# Shaping a minibinder interface against TsaE

The target was the tRNA threonylcarbamoyladenosine biosynthesis protein TsaE from Eubacterium: MKITIKTESPEATRRLGADFGSLLSGPHTILLTGGMGAGKTAVTKGIVEGMGIFDDVSSPTYTLVNAYEDGDKKVYHFDLYRLGDPEELYEMGFEDYLREGCSLIIEWPQVACDYPFTSKIIFALDQTEKPEERLITIETEEAAVIDGLKELGW

The starting design was an 86-residue minibinder: GRYNFEPISEEELFRRKARSRRFLDRYHRLALREVFEEADRRGYDFDRDPEGDLSRELREINRQYERGQRDLERRYFRLYQQYFRQ

Modelled complex:
């Protein structure tokens, strides 16, 4: 199941992220795709805020993973751009993150895209000729997420 | 959706922690090497330009590493409690 949404500003893109994050029940793995400068970190800030986590969100460019926590709520944010191959997922302890049973947000997910995630959502940001505009495609098996976004006006 | 992971021994959990620490340390060293090699190519002087792009990048590399160390310790403590809190 898929929805495509056009946002016309960075603020709208972040708000979509927050609305999307607010609709997630239980742990999900969000594969966040888009080119350099597409706004992946900005939408991640929205998603984390929508999950009810108020933490300092920035891309984990050099450590490849950050944890964001607020009380009992937790999400892991990965940036896998620098990861050389799938075997390095083992070395970073990727399955141990999954054992914790919380959500993951994965930027540059190509090295992990074939992993058999149990609750996978693909969140794609595509740029247009208008510099602040984005075409955002959300693909999931969970109709409640898509229906919730439509109900919120997206 | 749930994963059906096998229980792991206390010794295996500590081995996994050590593996993740080596991964964190390796990527920290790689990031530092890249910054210092770029500084050398540009003739960049960290003392003369403490607010320049490479100086900010170096501080960010170290900030992320320190956060990563704390996160790793917390994660493996929680995994320990999850599997062995009886």
């Amino acid at each position: 199941m898929k929805i495509t949404i056009k946002t016309e500003s960075p603020e709208a893109t972040r708000r979509l992220g927050a609305d999307f994050g607010s609709l997630l029940s239980g742990p999900h793995t969000i594969l966040l795709t888009g080119g350099m400068g597409a706004g992946k970190t900005a939408v991640t800030k929205g998603i984390v805020e929508g999950m009810g986590i108020f933490d300092d969100v920035s891309s984990p460019t050099y450590t490849l993973v950050n944890a964001y926590e607020d009380g009992d709520k937790k999400v892991y944010h990965f940036d896998l751009y620098r990861l050389g191959d799938p075997e390095e997922l083992y070395e970073m302890g990727f399955e141990d993150y999954l054992r914790e049973g919380c959500s993951l947000i994965i930027e540059w997910p190509q090295v992990a895209c074939d992993y058999p995630f149990t609750s996978k959502i693909i969140f794609a940001l595509d740029q247009t000729e208008k510099p602040e505009e984005r075409l955002i495609t959300i693909e999931t098996e969970e109709a409640a997420v898509i229906d919730g976004l439509k109900e919120l006006g997206w | 959706g749930r994963y059906n992971f096998e229980p792991i021994s206390e010794e295996e959990l500590f081995r996994r922690k050590a593996r993740s620490r080596r991964f964190l340390d390796r990527y920290h060293r790689l990031a530092l090497r890249e910054v210092f090699e770029e500084a050398d190519r540009r003739g960049y002087d960290f003392d003369r330009d403490p607010e320049g792009d490479l100086s900010r990048e170096l501080r960010e590399i170290n900030r992320q590493y320190e956060r990563g160390q704390r996160d790793l310790e917390r994660r493996y403590f929680r995994l320990y409690q999850q599997y062995f809190r009886q």

The binder presented an N-terminal loop and two helices to the site. Both helices approached the target loop around Tyr62. Helix 1 also faced the target's acidic Glu88, Glu91 and Asp96, while helix 2 ran past target Ala67 toward Tyr97 and Glu100. The N-terminal loop lay against target Leu98, Arg99 and Thr118.

All structures and binding effects here were computed, so however plausible, they remain unmeasured predictions. Each trial was compared with the working design, the best sequence up to that point.

## Helix 1 and the acidic patch

Trial 1, Arg26His, was predicted to be neutral and was not kept. Arginine had formed salt bridges with target Glu88 and Glu91, whereas histidine found no lasting partner, suggesting that those bridges contributed little.

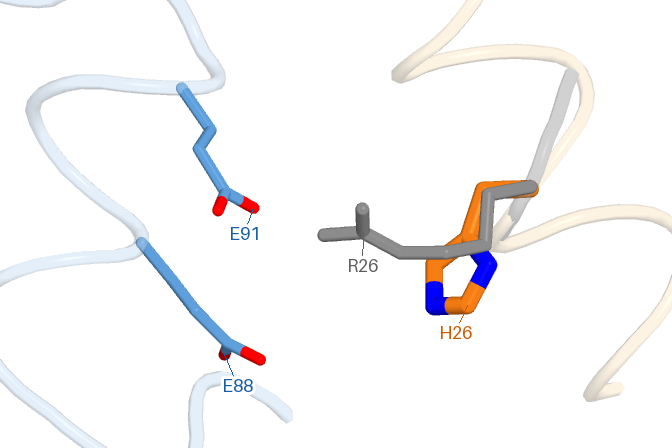
Arg26His beside target Glu88 and Glu91, with the old side chain gray, the new one orange and target residues blue. Here and below, any dashes link polar atoms that lie close in one sampled model; only those that persist from model to model count as bonds in the text.

With Tyr27Arg in trial 2, predicted binding was stronger. Tyrosine had rested against target Leu64, Arg82 and Glu88, hydrogen-bonding to Glu88 and the Arg82 backbone. Arginine kept the Leu64 contact and bonded to the target Tyr62 backbone instead. A long, flexible hydrogen-bond donor may suit this loop better than a rigid ring. The substitution entered the working design.

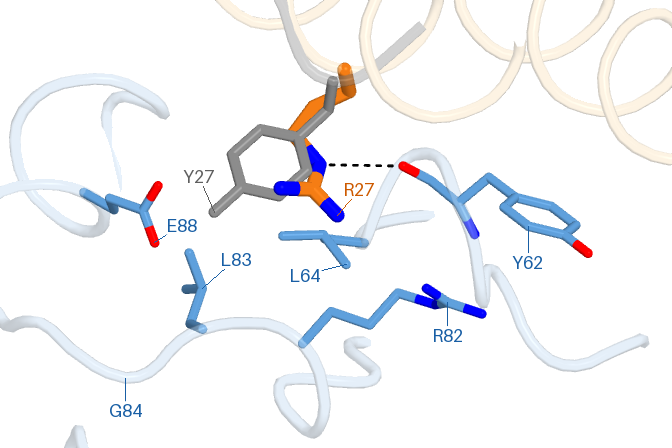
Tyr27Arg among target Tyr62, Leu64, Arg82 and Glu88.

## The helical face and the N-terminus

Trial 3 combined Arg16His, Gln64Val and Arg74Tyr, giving a far poorer predicted binder. Binder Arg16 had paired with target Asp96, binder Gln64 had hydrogen-bonded along the target's Tyr62 loop, and binder Arg74 had only grazed target Glu69. The variant could not be placed reliably, so its contacts were unknown. Lost polar pairing was a possible cause, but no substitution could be singled out.

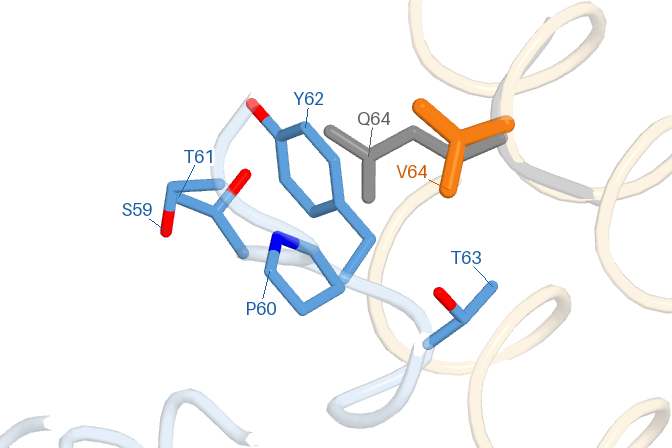
Gln64Val laid onto the earlier pose, beside target Ser59 through Thr63.

Gly1Ser, in trial 4, left predicted binding essentially unchanged and was set aside. Neither residue held a persistent contact with the target.

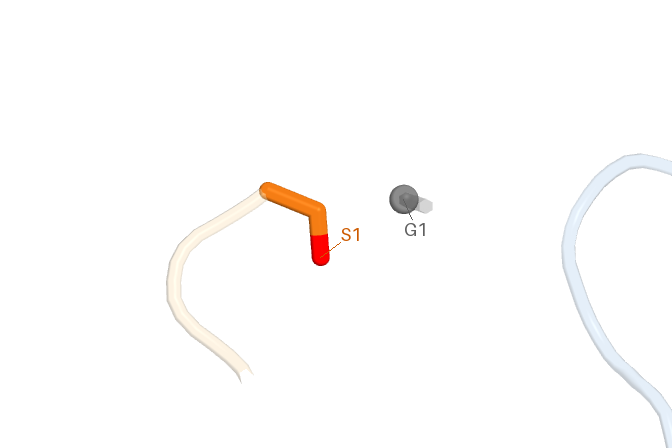
Gly1Ser, with the old binder laid onto the new pose and no target residue near enough to draw.

Trial 5 introduced Phe5Tyr, Arg26Trp and Arg75Gln, and the modelled interface deteriorated sharply. In a shifted pose, the tyrosine lay against target Arg99, and the tryptophan replaced salt bridges with packing against target Glu88. The glutamine still touched target Tyr97 but lacked arginine's hydrogen bond to it, and the salt bridge to target Glu100 became a hydrogen bond. Position 26 had already tolerated losing its charge, making position 75 a suspect, though tryptophan's bulk could also have mattered.

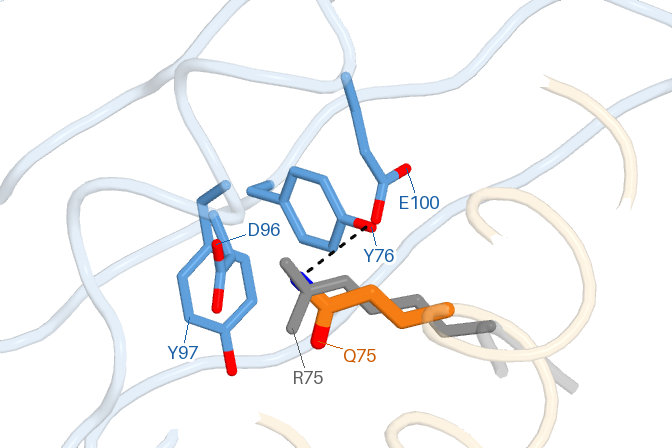
Arg75Gln near target Tyr76, Asp96, Tyr97 and Glu100.

Asn4Gln with Arg75Glu, in trial 6, was predicted to be strongly deleterious. Position 4 lost only marginal contacts. The binder adopted a different pose, with its new glutamate against target Thr63 and Asn66 and bonded to the Ala67 backbone. Repulsion from target Glu100 plausibly disfavored the old arrangement. Both trials that removed binder Arg75 thus pointed to a role for its charge, without isolating it.

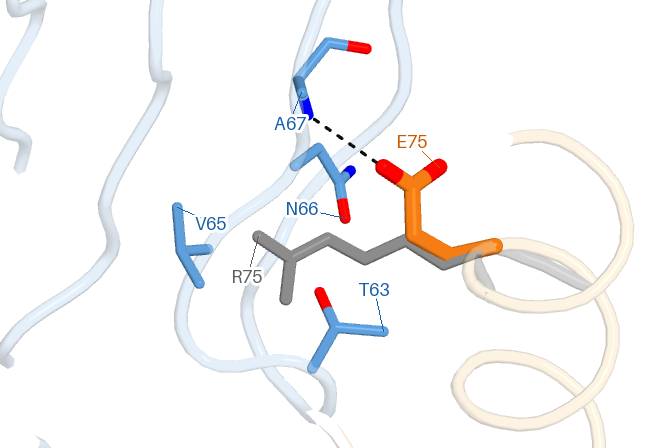
Arg75Glu near target Thr63, Asn66 and Ala67, with the old binder laid onto the new pose.

Trial 7 made Phe23Leu, Arg26Asp and Glu57Lys, with little effect on predicted binding. Phenylalanine had touched target Leu64, Glu91 and Met92, while the smaller leucine reached only Met92. Aspartate gave up the salt bridges of position 26, and lysine leaned on target Tyr62 where glutamate had hydrogen-bonded. These contacts appeared replaceable, unless opposing effects cancelled. None of the substitutions was kept.

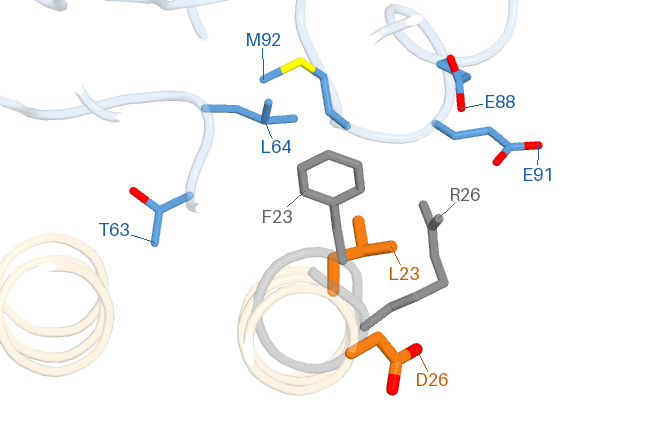
Phe23Leu and Arg26Asp facing target Leu64, Glu88, Glu91 and Met92.

After Arg16Tyr and Arg19Tyr in trial 8, predicted binding was much weaker. Both arginines had formed salt bridges with target Asp96, and binder Arg19 had also engaged target Tyr90 and Glu91. No dependable pose emerged for the variant. Neutral rings probably complemented this acidic surface poorly, a reading consistent with trial 3, which also removed binder Arg16.

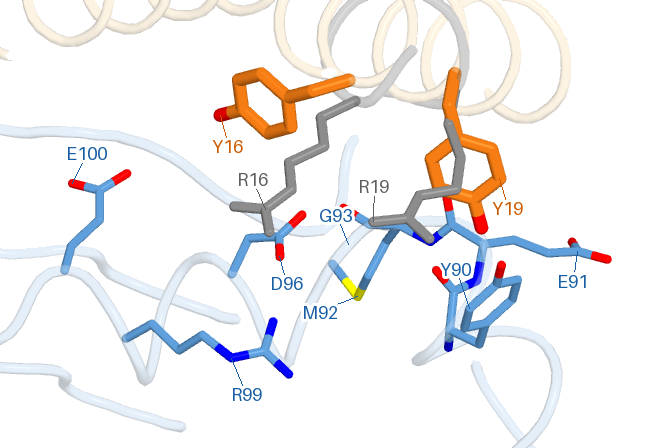
Arg16Tyr and Arg19Tyr laid onto the earlier pose, near target Tyr90, Glu91 and Asp96.

In trial 9, Arg63Tyr, Gln64Leu and Arg74Asn were together predicted to be neutral and were not adopted. Position 63 lost a hydrogen bond to target Ser58, and position 74 its faint contact with target Glu69. Leucine nestled against target Thr61 and Tyr62 without glutamine's hydrogen bonds. The pose shifted, and new N-terminal contacts may have compensated. Binder Gln64 was therefore not indispensable, despite its extensive bonding.

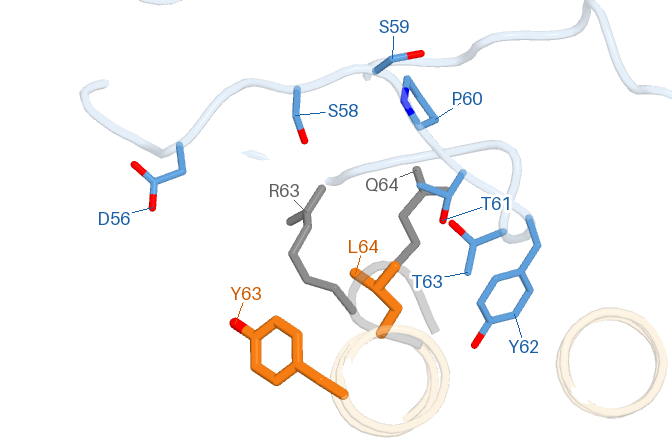
Gln64Leu and Arg63Tyr along target Ser58 through Thr63.

Ala31Met made a poorer predicted binder in trial 10. Both side chains touched target Tyr62, but with methionine, binder Arg19, Arg26 and Gln64 lost polar links to target Asp96, Glu88 and Thr61, respectively, while the N-terminal loop gained packing. The larger residue may have crowded a space suited to alanine.

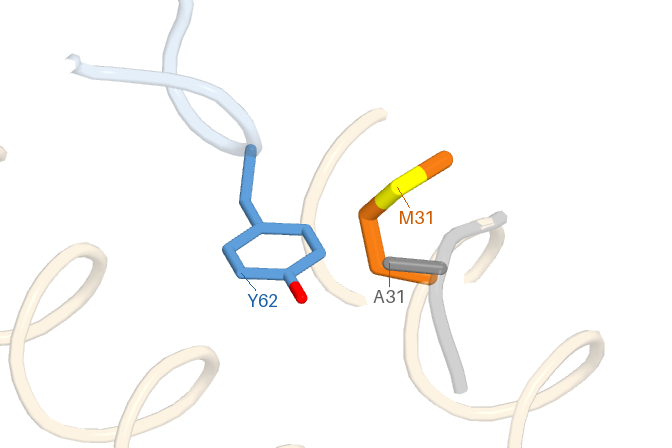
Ala31Met against target Tyr62.

## The Arg99 edge and the Tyr62 loop

Trial 11 brought Ile8Leu, Gln82Arg and Tyr83Asp, and the modelled interface improved. None of the replaced residues had steadily touched the target in the working design. Leucine now packed against target Arg99, and the new arginine bonded to that residue's backbone despite their like charges, while aspartate stayed free. The N-terminal loop also gained contacts with target Leu98, Phe117 and Ser119. Closer wrapping of this edge may have helped. The polar links lost in trial 10 disappeared here too, so their loss alone could hardly explain that earlier result. All three substitutions were carried forward.

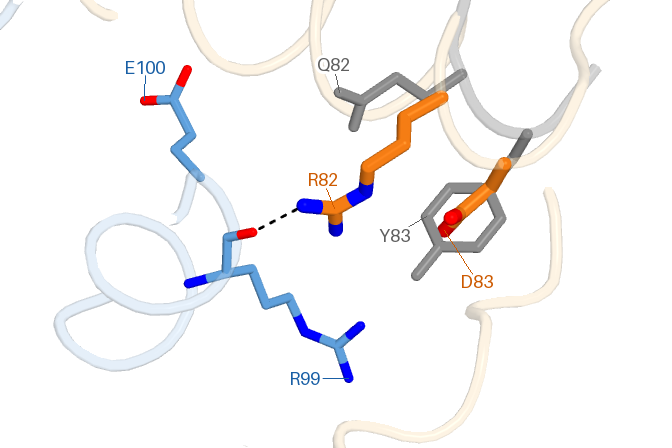
Gln82Arg and Tyr83Asp near target Arg99 and Glu100, with the old binder laid onto the new pose.

With Gly1Ser, Glu6Pro and Glu57Ile in trial 12, predicted binding held level and the working design stood. Serine lost glycine's backbone bond to target Ser119, while proline preserved the backbone bond to target Arg99. Isoleucine merely brushed target Tyr62, where glutamate had both packed and hydrogen-bonded.

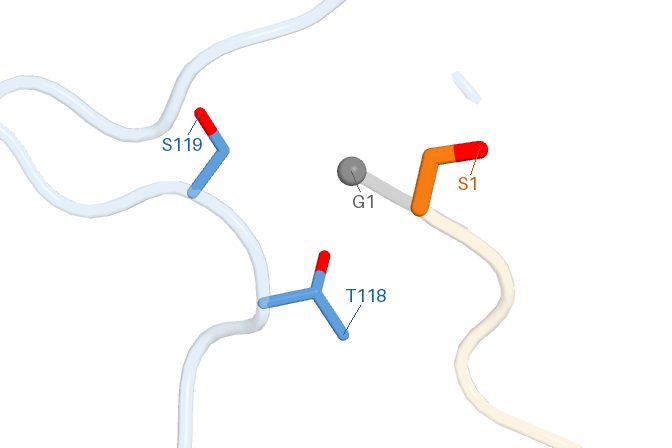
Gly1Ser beside target Thr118 and Ser119.

The Glu6Gln, Arg27Lys and Arg67Tyr combination of trial 13 was predicted to be deleterious. Position 6 kept its backbone bond. Lysine retained packing with target Leu64 but exchanged the Tyr62 backbone bond for a salt bridge with target Glu88. Tyrosine still bonded to the target Ala67 backbone, yet lost the salt bridge to target Asp55 and packing with Tyr68. Either arginine's loss could have been responsible, since neither replacement reproduces the guanidinium group's combination of charge and hydrogen-bond geometry.

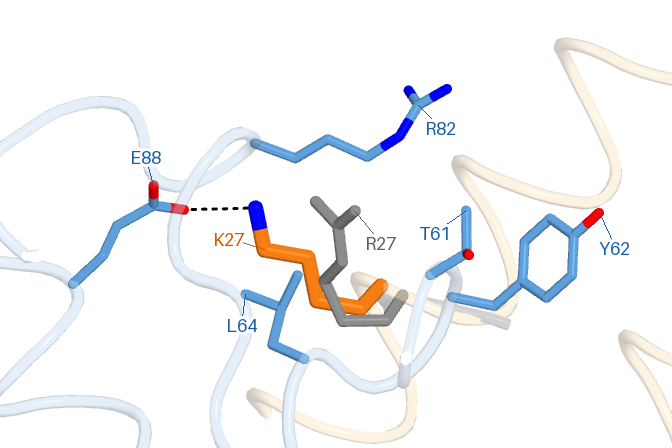
Arg27Lys among target Tyr62, Leu64, Arg82 and Glu88.

## The target surface from Met92 to Glu100

Ser20Ala, in trial 14, gave a comparable predicted binder and was not retained. Serine had hydrogen-bonded to the target Met92 backbone, whereas alanine only skimmed Glu91 and Met92. That bond may scarcely have repaid the cost of taking a hydroxyl out of water.

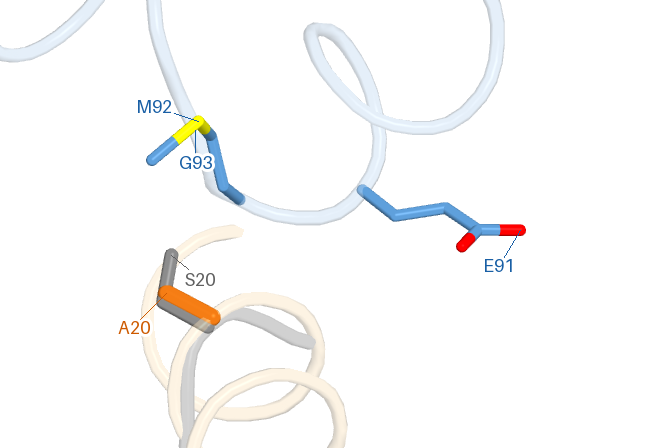
Ser20Ala beside target Glu91, Met92 and Gly93.

Trial 15 joined Arg26Lys, Tyr65Asp and Leu79His, and predicted binding was weaker. Lysine preserved the salt bridge to target Glu91, and position 65 remained at the fringe of target Thr63. Leucine had packed against target Asp96, Arg99 and Glu100; histidine kept much of that packing and added hydrogen bonds to Glu100 and the Asp96 backbone. Other polar contacts appeared, but binder Arg78 lost its hold on target Glu69 and Lys74. The contacts identified no single cause.

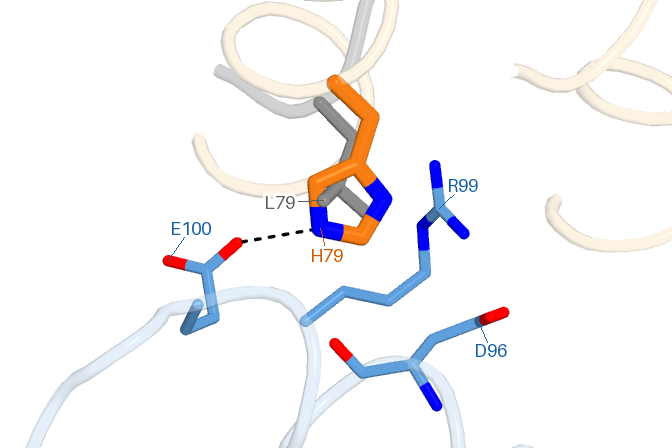
Leu79His against target Asp96, Arg99 and Glu100.

## The rim of the interface

Gly1His was predicted to be neutral in trial 16 and was left out. Histidine kept the backbone bond to target Ser119 and added packing and a backbone bond with Thr118. Contacts at a potentially mobile chain end may be worth little.

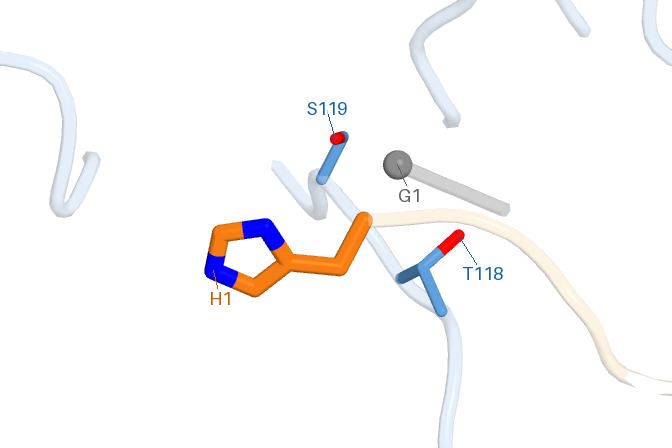
Gly1His beside target Thr118 and Ser119.

Trial 17 tested Glu6Pro alone, and the modelled interface neither improved nor deteriorated, so glutamate stayed. The bond to target Arg99 came from the binder's backbone, which presumably explained why it survived both proline and glutamine.

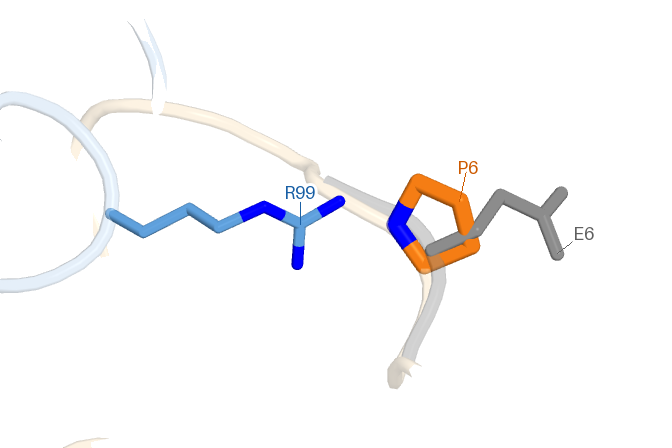
Glu6Pro next to target Arg99.

Glu57Ile with Phe84Val, in trial 18, produced a better predicted binder, and both were kept. Isoleucine again made only glancing contact with target Tyr62, position 84 had no stable partner before or after, and binder Gly1 lost its bond to target Ser119. These contacts did not explain the gain. Glu57Ile had appeared in the neutral trial 12, but with different companions, so neither substitution earned sole credit.

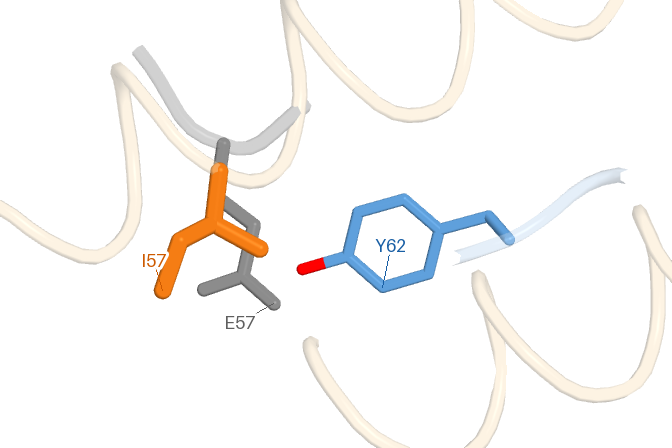
Glu57Ile beside target Tyr62.

## What TsaE asked of a binder

The best design carried Ile8Leu, Tyr27Arg, Glu57Ile, Gln82Arg, Tyr83Asp and Phe84Val, and its predicted binding was far stronger than that of the start: GRYNFEPLSEEELFRRKARSRRFLDRRHRLALREVFEEADRRGYDFDRDPEGDLSRILREINRQYERGQRDLERRYFRLYQRDVRQ

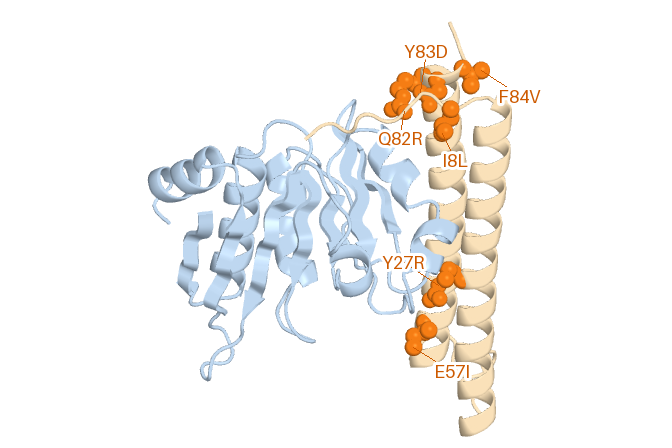
The final complex, with the target pale blue, the binder pale orange and side chains that differ from the start as orange spheres.

At the target's Tyr62 loop, the predictions favored arginine at binder position 27 and a small alanine at 31, both supported by single substitutions. Evidence from combinations favored binder arginines at 16 and 19 near target Asp96 and Glu91, at 67 near Asp55, and at 75 near Tyr97 and Glu100. Around target Arg99, it favored binder leucines at 8 and 79 for packing and arginine at 82 for backbone bonding. Binder Tyr3 and Phe5 supplied aromatic packing nearby, though neither was tested alone.

Binder positions 1, 6, 20 and 26 tolerated change, as did 23 and 64 in particular combinations. The predictions argued against added bulk at 31, and against combinations that stripped the positive charge from 16, 19, 67 or 75 or placed histidine at 79.